Target, a translation initiation factor: MKKKLISGFPSDIKESIELIEREAQKIVVTTEKRSYGKTVTLISGIEEEVAKGVLKNLKKKLGCGGTYKNGAIELQGDHRDKIKKILVEEGFKEENIEVE

Starting antibody Fv, numbered sequentially along each chain: VH: EVQLQESGPSLVKPSQTLSLTCSVTGDSVTSRHWSWIRKFPGNKLEYMGYISFTGNTDYHPSLKSRISITRDTSKNQYYLQLNSVTTEDTATYYCARTSLKYWGQGTSVTVSS VL: DIVLTQSPATLSVTPGDSVSLSCRASQSISSYLHWYQQKSHESPRLLIKYASTLLSGIPSRFSGSGSGTDFTLSINSVETEDFGMYFCQQRKDTIYTFGGGTKLEIK

Predicted complex (target, then binder):
């Protein structure tokens, strides 16, 4: 989802705190080998309420399958070289994105 | 601050199982991938494998038949088991977060009769 | 396995010299290469990630370059604290491999 979905900011101190917490989120991008030698890209640290929209955009921009489970976005293939740019475009801070 | 500390025996007999513990503070074993690495005499580094934040594992092909990496989330620890050791397994063993930015101090293990 | 070959094996220099350390991969690893320093009795210290990104807190005299199969770690004006072992490490595969290391020592 876009930053603007938390709109009403800064009309409410609770919403201001949520935006600050979102911008302070530590996002970890890593890979994992699965069955038959397939690689997946895992993205953790994105709140569940926004993860669905982020997943949809990632699948579209990367042309891959993906799902959300176990508190993480899971994408088919190795996308470490592209993920940080896409997440920054979504409004996440580059300094809070660690690609492992 | 993330800190890792290896613990376990410093001497293991051939054919036995080497068991090491990594205690993690400042991070959760369920939030990251966690690795084991060893350094042989002569300064050769070997990446042994990892356990993912979801509990999945992958291992160096030469070790797959005798290695196991597990974790205990209630203790915030993860473990190395290496079965059927030989003197060629003598090394300094490190635990590390898989980014390899954060390492334990290393523990020296000698395999000898 | 992706084999990383580091050269030279030993590099003897005087403080103030500038040096370059080579790492060559047996196949293309894009920019998925990290550089580490390890001093005696210490754990490895990450210096550079993804070929060229200097880690926060690492002196600016360190730099990295390269992509594909050929990579270089450069140290401008070596300081006495820089002596030790240097390793490259590939992250293309989920099971990493390291180079054999370059020892940087005082002449």
């Amino acid at each position: 989802m876009k930053k603007k979905l938390i709109s009403g900011f800064p009309s409410d101190i609770k919403e201001s705190i949520e935006l600050i917490e979102r911008e302070a989120q530590k996002i970890v991008v890593t890979t994992e080998k699965r069955s038959y030698g397939k690689t997946v890209t895992l993205i953790s640290g994105i709140e569940e309420e926004v993860a669905k929209g982020v997943l949809k955009n990632l699948k579209k921009k990367l042309g891959c399958g993906g799902t959300y489970k176990n508190g993480a976005i899971e994408l088919q293939g190795d996308h470490r070289d592209k993920i940080k740019k896409i997440l920054v475009e979504e409004g996440f801070k580059e300094e809070n994105i660690e690609v492992e | 601050e993330v800190q890792l500390q290896e613990s376990g025996p410093s001497l293991v007999k051939p054919s036995q199982t080497l068991s090491l513990t990594c205690s993690v503070t400042g991070d959760s074993v369920t939030s990251r991938h966690w690795s084991w690495i060893r350094k042989f005499p002569g300064n050769k580094l070997e990446y042994m494998g990892y356990i993912s934040f979801t509990g999945n594992t992958d291992y160096h092909p030469s070790l797959k038949s005798r290695i196991s990496i597990t974790r205990d989330t209630s203790k915030n620890q993860y473990y190395l088991q290496l079965n059927s050791v030989t003197t060629e397994d003598t090394a300094t063993y490190y635990c590390a977060r898989t980014s390899l930015k954060y390492w334990g101090q290393g523990t020296s293990v000698t395999v000898s009769s | 396995d992706i084999v990383l070959t580091q050269s030279p094996a030993t590099l003897s220099v005087t403080p103030g010299d500038s040096v370059s350390l080579s790492c060559r991969a047996s196949q293309s690893i894009s920019s998925y290469l990290h550089w580490y320093q390890q001093k005696s009795h210490e754990s490895p210290r990450l210096l550079i990630k993804y070929a060229s990104t200097l880690l926060s807190g690492i002196p600016s005299r360190f730099s990295g370059s390269g992509s594909g199969t050929d990579f270089t770690l450069s140290i401008n004006s070596v300081e006495t604290e820089d002596f030790g072992m240097y390793f490259c490490q590939q992250r293309k595969d989920t099971i990493y491999t390291f180079g054999g290391g370059t020892k940087l020592e005082i002449k």

All structures and effects on binding described here are computed, not measured.

## Trial 1

Heavy Arg97→His + light Tyr32→Gln + light Lys92→Trp alters three contacts: salt bridges to target Glu98 and Glu100, packing against target Arg80, and a hydrogen bond from the light-chain backbone to that arginine. The variant scores below the starting design, which remains the incumbent. No reliable binding pose emerges, and the effects of the mutations cannot be separated.

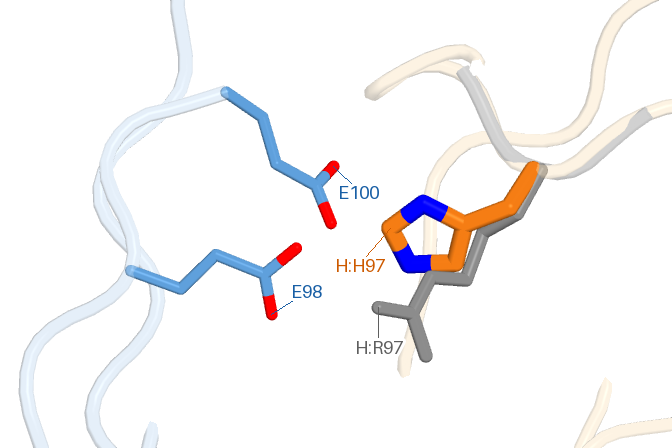
Heavy Arg97→His is overlaid on the earlier pose, with the old side chain gray, the new one orange, and target Glu98 and Glu100 blue. These views use one predicted model apiece and draw its polar contacts as dashes; the text goes by what most predictions agree on, which may be fewer bonds.

## Trial 2

Light Arg91→Tyr + Lys92→Asn + Thr94→Ile remodels CDR-L3. Both basic residues hydrogen-bond through their backbones to target Arg80, and light Arg91 also bonds to the target Glu100 backbone. Light Thr94 rests against target Thr31 and Glu32. By the model, the variant is less likely to bind. Its pose is uncertain, and removing positive charge near target Arg80 apparently does not offset the cost of this combination.

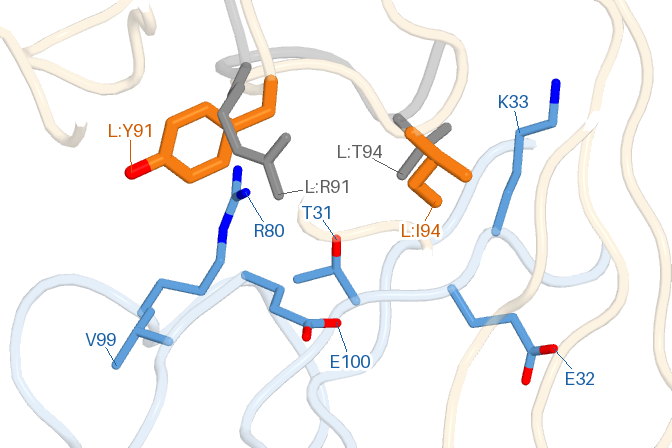
Light Thr94→Ile and Arg91→Tyr appear with target Thr31, Glu32, Arg80 and Glu100.

## Trial 3

Heavy Arg32→Met + Ser52→Arg replaces an arginine that touches target Val28 and pairs with target Glu100, and a serine hydrogen-bonded to target Glu32. The mutations are expected to reduce affinity. The complex is not confidently modelled; a lost salt bridge or crowding at the serine's site could be responsible.

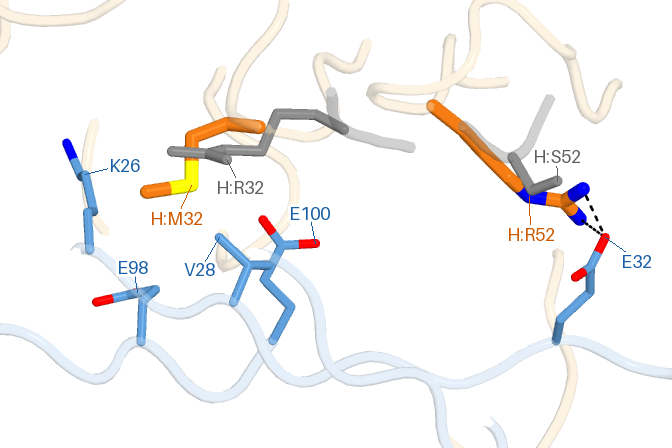
Heavy Arg32→Met + Ser52→Arg is shown with target Val28, Glu32 and Glu100.

## Trial 4

Heavy His33→Phe changes a CDR-H1 residue that packs against target Thr30 and hydrogen-bonds to both it and the target Thr31 backbone. The variant scores below the incumbent and has no dependable pose. Phenylalanine keeps a ring but lacks polar atoms, suggesting that the hydrogen bonding matters.

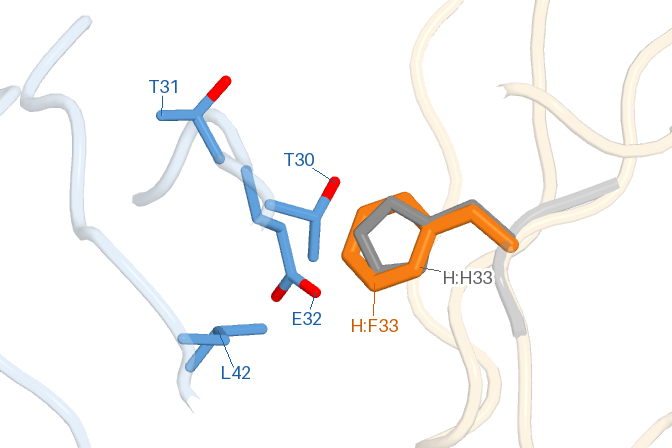
Heavy His33→Phe is overlaid on the earlier pose beside target Thr30 and Thr31.

## Trial 5

Light Tyr50→Arg replaces a CDR-L2 ring that lies against target Val99 and hydrogen-bonds to its backbone. The model rates binding as less likely. New contacts cannot be assigned, but a flexible, charged side chain is plausibly a poorer partner for valine.

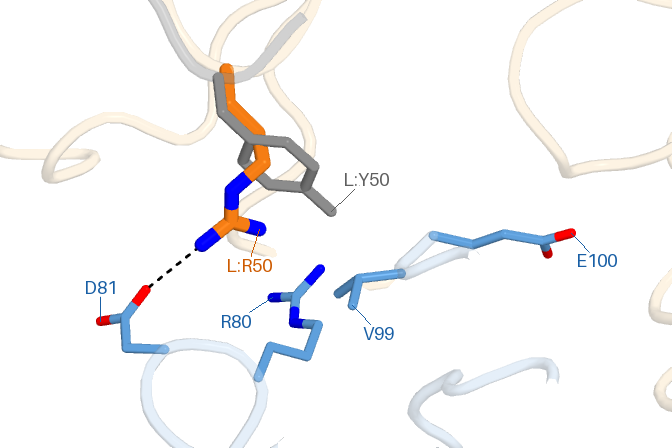
Light Tyr50→Arg appears with target Arg80, Val99 and Glu100.

## Trial 6

Light Tyr32→Leu removes the CDR-L1 ring resting on target Arg80. Affinity is expected to fall, and the pose is unresolved. An aromatic face can interact favorably with arginine's charged group, which may explain why leucine is an inadequate substitute.

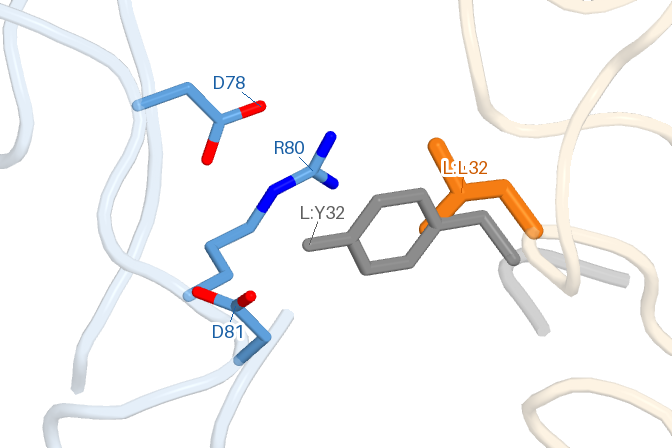
Light Tyr32→Leu is drawn with target Asp78, Arg80 and Asp81.

## Trial 7

Heavy Thr54→Asn + light Tyr50→Met changes a threonine that grazes target Glu32 and Asn70, along with the tyrosine on target Val99. The pair scores below the incumbent, without a reliable pose. Loss of the ring is a possible cause, although the heavy mutation may contribute.

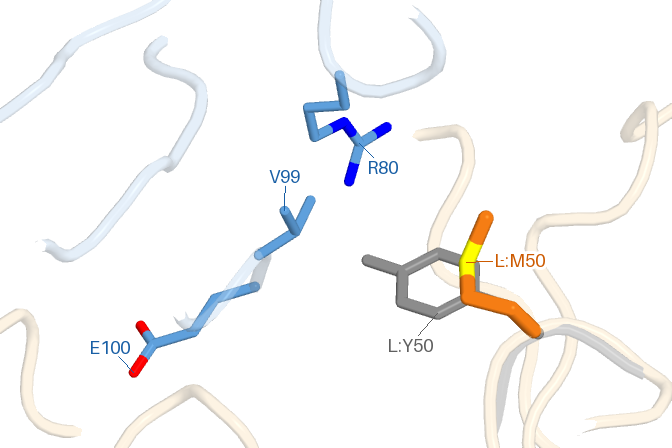
Light Tyr50→Met is shown with target Arg80, Val99 and Glu100.

## Trial 8

Light Tyr50→Ile puts a branched aliphatic side chain in place of the ring contacting target Val99. The variant is less likely to bind, by the model. Its geometry is uncertain, but the result suggests that hydrophobicity alone is insufficient here.

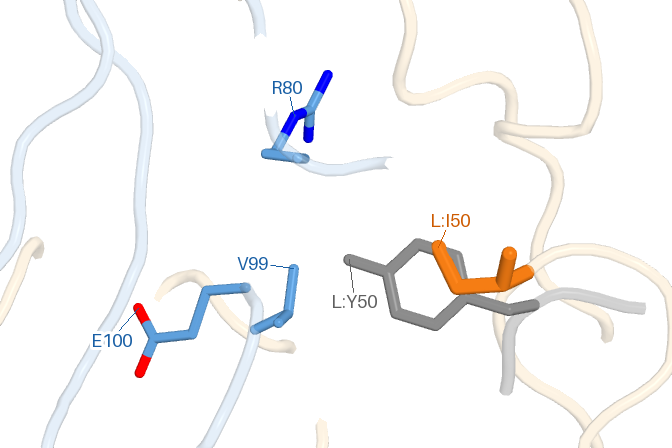
Light Tyr50→Ile appears beside target Val99 and Glu100.

## Trial 9

Heavy Ser52→Ile + Ser99→Trp enlarges two serines, the first hydrogen-bonded to target Glu32 and the second packed against target Glu100. Together the mutations are expected to reduce affinity. The model settles on no clear pose, perhaps because bulky, largely nonpolar groups fit poorly beside these carboxylates.

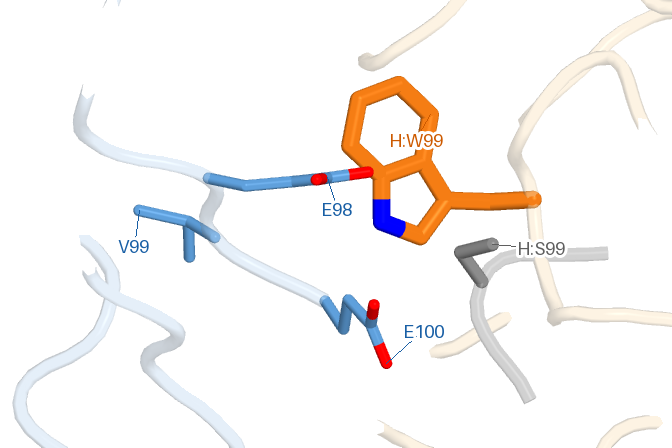
Heavy Ser99→Trp is drawn with target Glu98, Val99 and Glu100.

## Trial 10

Heavy Phe53→Leu + light Tyr50→Trp exchanges two aromatic residues. The phenylalanine contacts target Leu42, Ser44 and Ala72, while the tyrosine packs against target Val99 and bonds to its backbone. The variant scores far above the starting design and becomes the incumbent.

Heavy Leu53 retains only the contact with target Leu42. Light Trp50 gives up the hydrogen bond but covers both target Val99 and Glu100. A preference for a broad aromatic surface would also fit the arginine, methionine and isoleucine results, although neither mutation is tested alone.

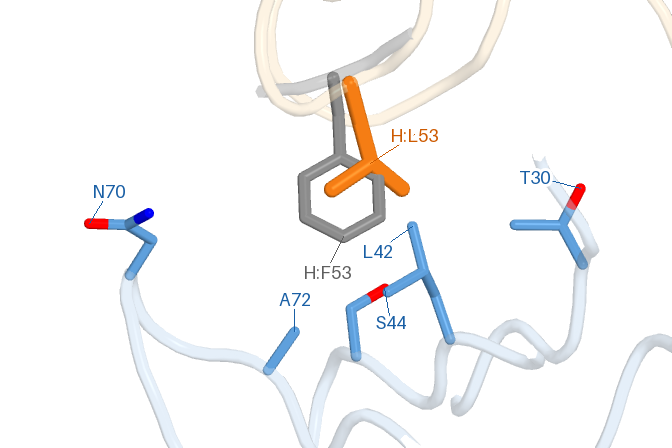
Heavy Phe53→Leu is shown with target Leu42, Ser44 and Ala72.

## Trial 11

Heavy Thr98→His alters a CDR-H3 residue with no persistent target contact. By the model, the variant is more likely to bind, and the mutation is carried forward. The histidine only brushes target Thr30 and Glu100, while heavy Arg97 loses its salt bridge to the latter. These contacts do not readily explain the gain.

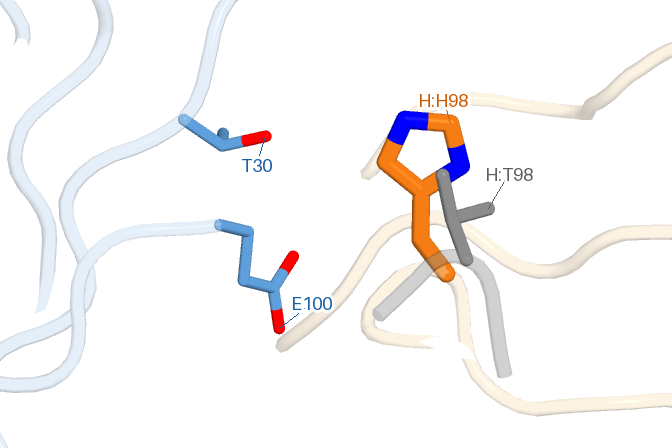
Heavy Thr98→His appears with target Thr30 and Glu100.

## Trial 12

The mutations are heavy Tyr50→Leu + heavy Asp58→Asn + light Tyr96→Gly. In the incumbent, heavy Tyr50 hydrogen-bonds to the target Lys33 backbone, heavy Asp58 packs against that lysine, and light Tyr96 has no consistent target contact. The combination is expected to enhance affinity greatly and becomes the incumbent.

Heavy Asn58 now supplies both packing and a hydrogen bond to the lysine's backbone; neither heavy Leu50 nor light Gly96 steadily engages the target. Heavy Thr54 gains packing against target Leu42, as does heavy His98 against target Glu100. Light Thr94 trades packing against target Glu32 and Lys33 for a hydrogen bond to target Thr31. Removing two large rings may let the loops settle differently, but no single mutation can be credited.

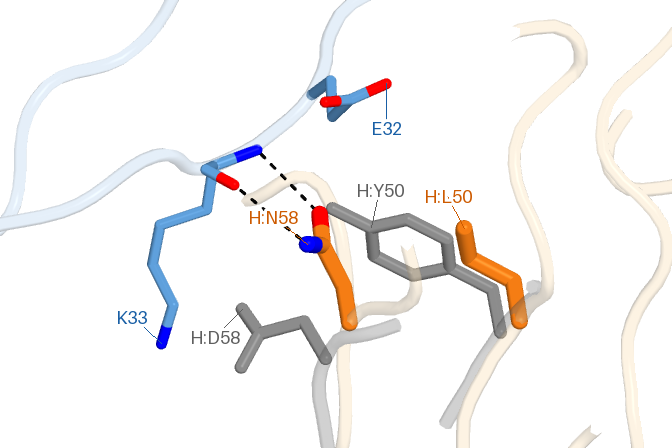
Heavy Asp58→Asn and Tyr50→Leu are drawn with target Glu32 and Lys33.

## Trial 13

Heavy Ser52→Asn + heavy Asn58→Met + light Arg91→Ile changes residues hydrogen-bonded to target Glu32, Lys33 and Arg80, respectively. The variant scores far below the incumbent and cannot be placed with confidence. One possible cause is that methionine's side chain cannot reproduce asparagine's bond to the target backbone.

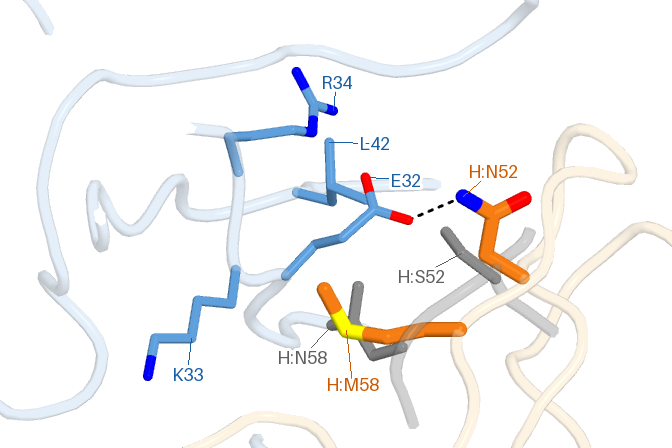
Heavy Asn58→Met and Ser52→Asn appear with target Glu32 and Lys33.

## Trial 14

Heavy Ser52→Tyr changes only the CDR-H2 serine that packs against and hydrogen-bonds to target Glu32. The model finds binding much less likely. Tyrosine keeps the packing but loses the bond, and heavy Thr54 loses its packing against target Leu42, although light Thr94 gains packing against target Thr31. The site probably needs a compact hydroxyl-bearing residue, consistent with the combinations containing arginine, isoleucine and asparagine.

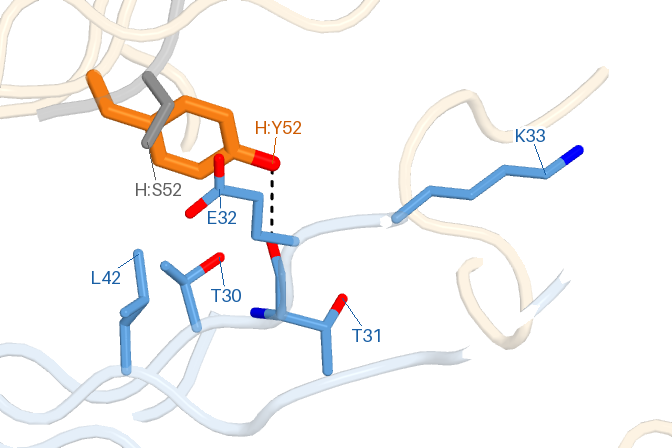
Heavy Ser52→Tyr is shown with target Thr31, Glu32 and Leu42.

## Trial 15

Heavy Arg32→Val + His33→Leu + Thr54→Asn spans two loops. The arginine contacts target Val28 and forms salt bridges with target Glu98 and Glu100. The histidine touches target Thr30 and bonds to the target Thr31 backbone, while the threonine bonds to target Glu32 and touches target Leu42. A large reduction in affinity is expected.

Valine and leucine preserve packing without the polar interactions, and asparagine only skims the target. A new hydrogen bond from the heavy Ser31 backbone to target Ser44 and a restored salt bridge between heavy Arg97 and target Glu100 apparently fail to compensate.

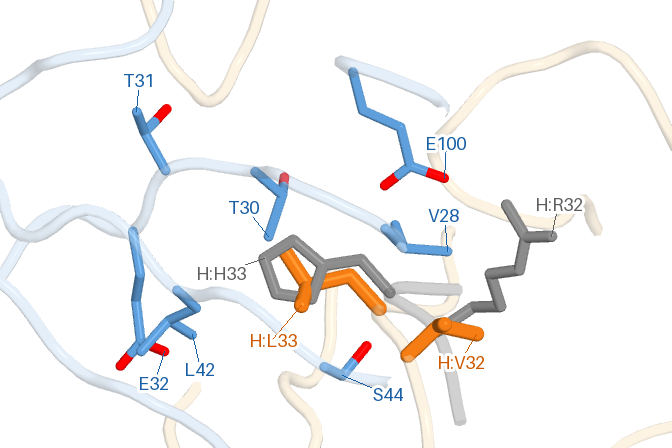
Heavy His33→Leu and Arg32→Val appear with target Val28, Thr30, Thr31 and Glu100.

## Trial 16

Heavy Leu53→Thr + light Thr94→Trp replaces the leucine against target Leu42 and the threonine hydrogen-bonded to target Thr31. The variant is far less likely to bind, by the model, and lacks a trustworthy pose. Reduced hydrophobic contact, excess bulk in CDR-L3, or both could account for this.

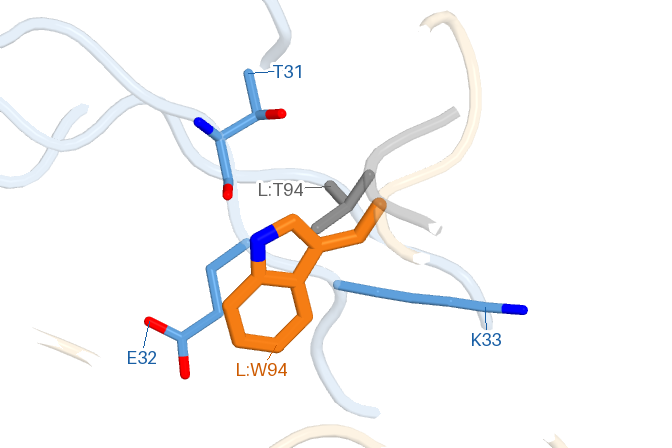
Light Thr94→Trp is drawn with target Thr31, Glu32 and Lys33.

## Trial 17

Heavy His98→Phe swaps the ring lying against target Glu100. The variant scores below the incumbent. Phenylalanine packs against the same residue, so the contacts leave the difference unexplained, though a polar ring may better suit the carboxylate.

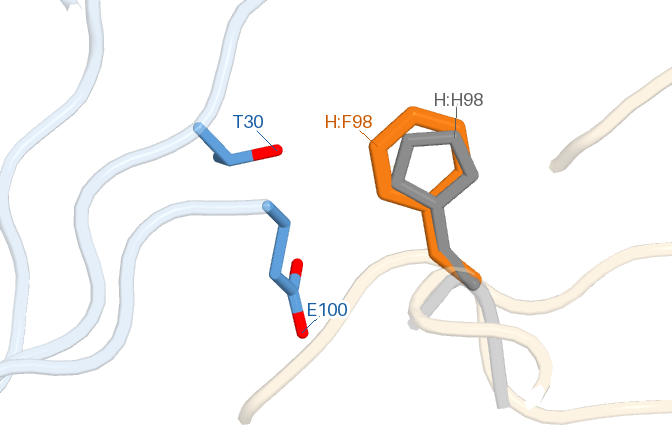
Heavy His98→Phe is shown with target Thr30 and Glu100.

## Trial 18

Heavy Asn56→Ala + light Tyr32→Gly + light Thr94→Ser shortens residues that, respectively, hydrogen-bond to target Glu32, rest on target Arg80 and hydrogen-bond to target Thr31. The mutations are expected to reduce affinity sharply. Alanine and serine make only marginal contact, and glycine makes none that persists. Heavy Thr54 also loses its packing against target Leu42, and heavy Asn58 its bond to target Lys33. These losses probably outweigh a regained hydrogen bond between heavy His33 and target Thr30.

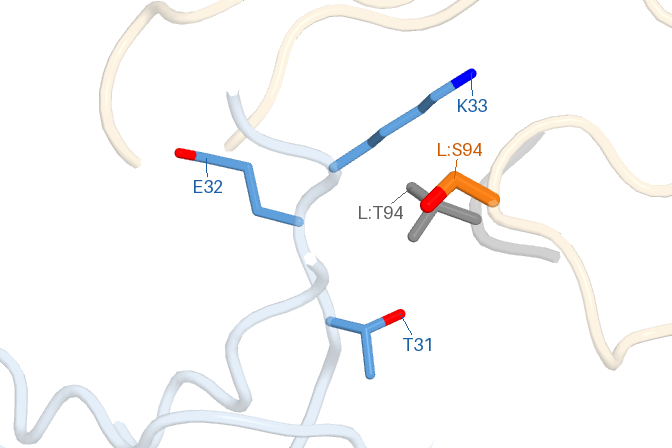
Light Thr94→Ser appears with target Thr31, Glu32 and Lys33.

## Final design

The best design comes from trial 12 and scores far above the start. It carries heavy Tyr50→Leu + Phe53→Leu + Asp58→Asn + Thr98→His and light Tyr50→Trp + Tyr96→Gly, and its interface is confidently predicted.

Final sequence: VH: EVQLQESGPSLVKPSQTLSLTCSVTGDSVTSRHWSWIRKFPGNKLEYMGLISLTGNTNYHPSLKSRISITRDTSKNQYYLQLNSVTTEDTATYYCARHSLKYWGQGTSVTVSS VL: DIVLTQSPATLSVTPGDSVSLSCRASQSISSYLHWYQQKSHESPRLLIKWASTLLSGIPSRFSGSGSGTDFTLSINSVETEDFGMYFCQQRKDTIGTFGGGTKLEIK

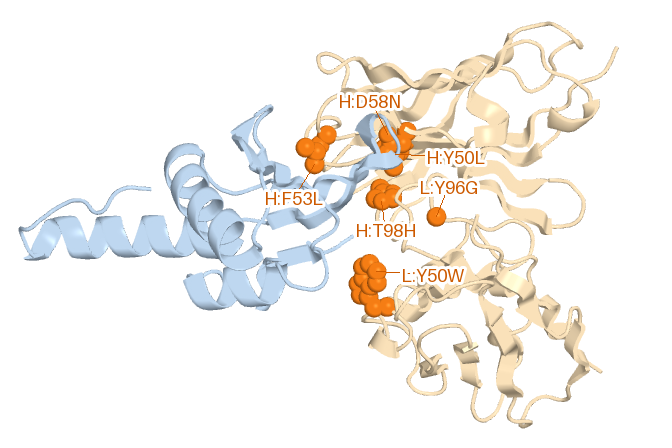
The final complex shows the target in pale blue and the binder in pale orange, with side chains that differ from the start as orange spheres.

The predictions favor a binder that meets the target's exposed strands with closely fitted polar groups. Heavy Ser52, Thr54 and Asn56 hydrogen-bond to target Glu32, while heavy His33 and Asn58 bond to the strand backbone and light Thr94 to target Thr31. Target Glu98 and Glu100 are matched by positive charge from heavy Arg32 and Arg97, with heavy His98 and Ser99 packed alongside.

Aromatic rings are favored at light 50, over target Val99 and Glu100, and at light 32, against target Arg80, which the backbone of light Arg91 and Lys92 also holds. Leucine at heavy 53 provides a hydrophobic partner for target Leu42, and smaller residues at heavy 50 and light 96 are favored in combination with heavy Asn58. The predictions argue against enlarging heavy Ser52, removing the rings at light 32 or 50, or replacing the histidines at heavy 33 and 98 with nonpolar side chains.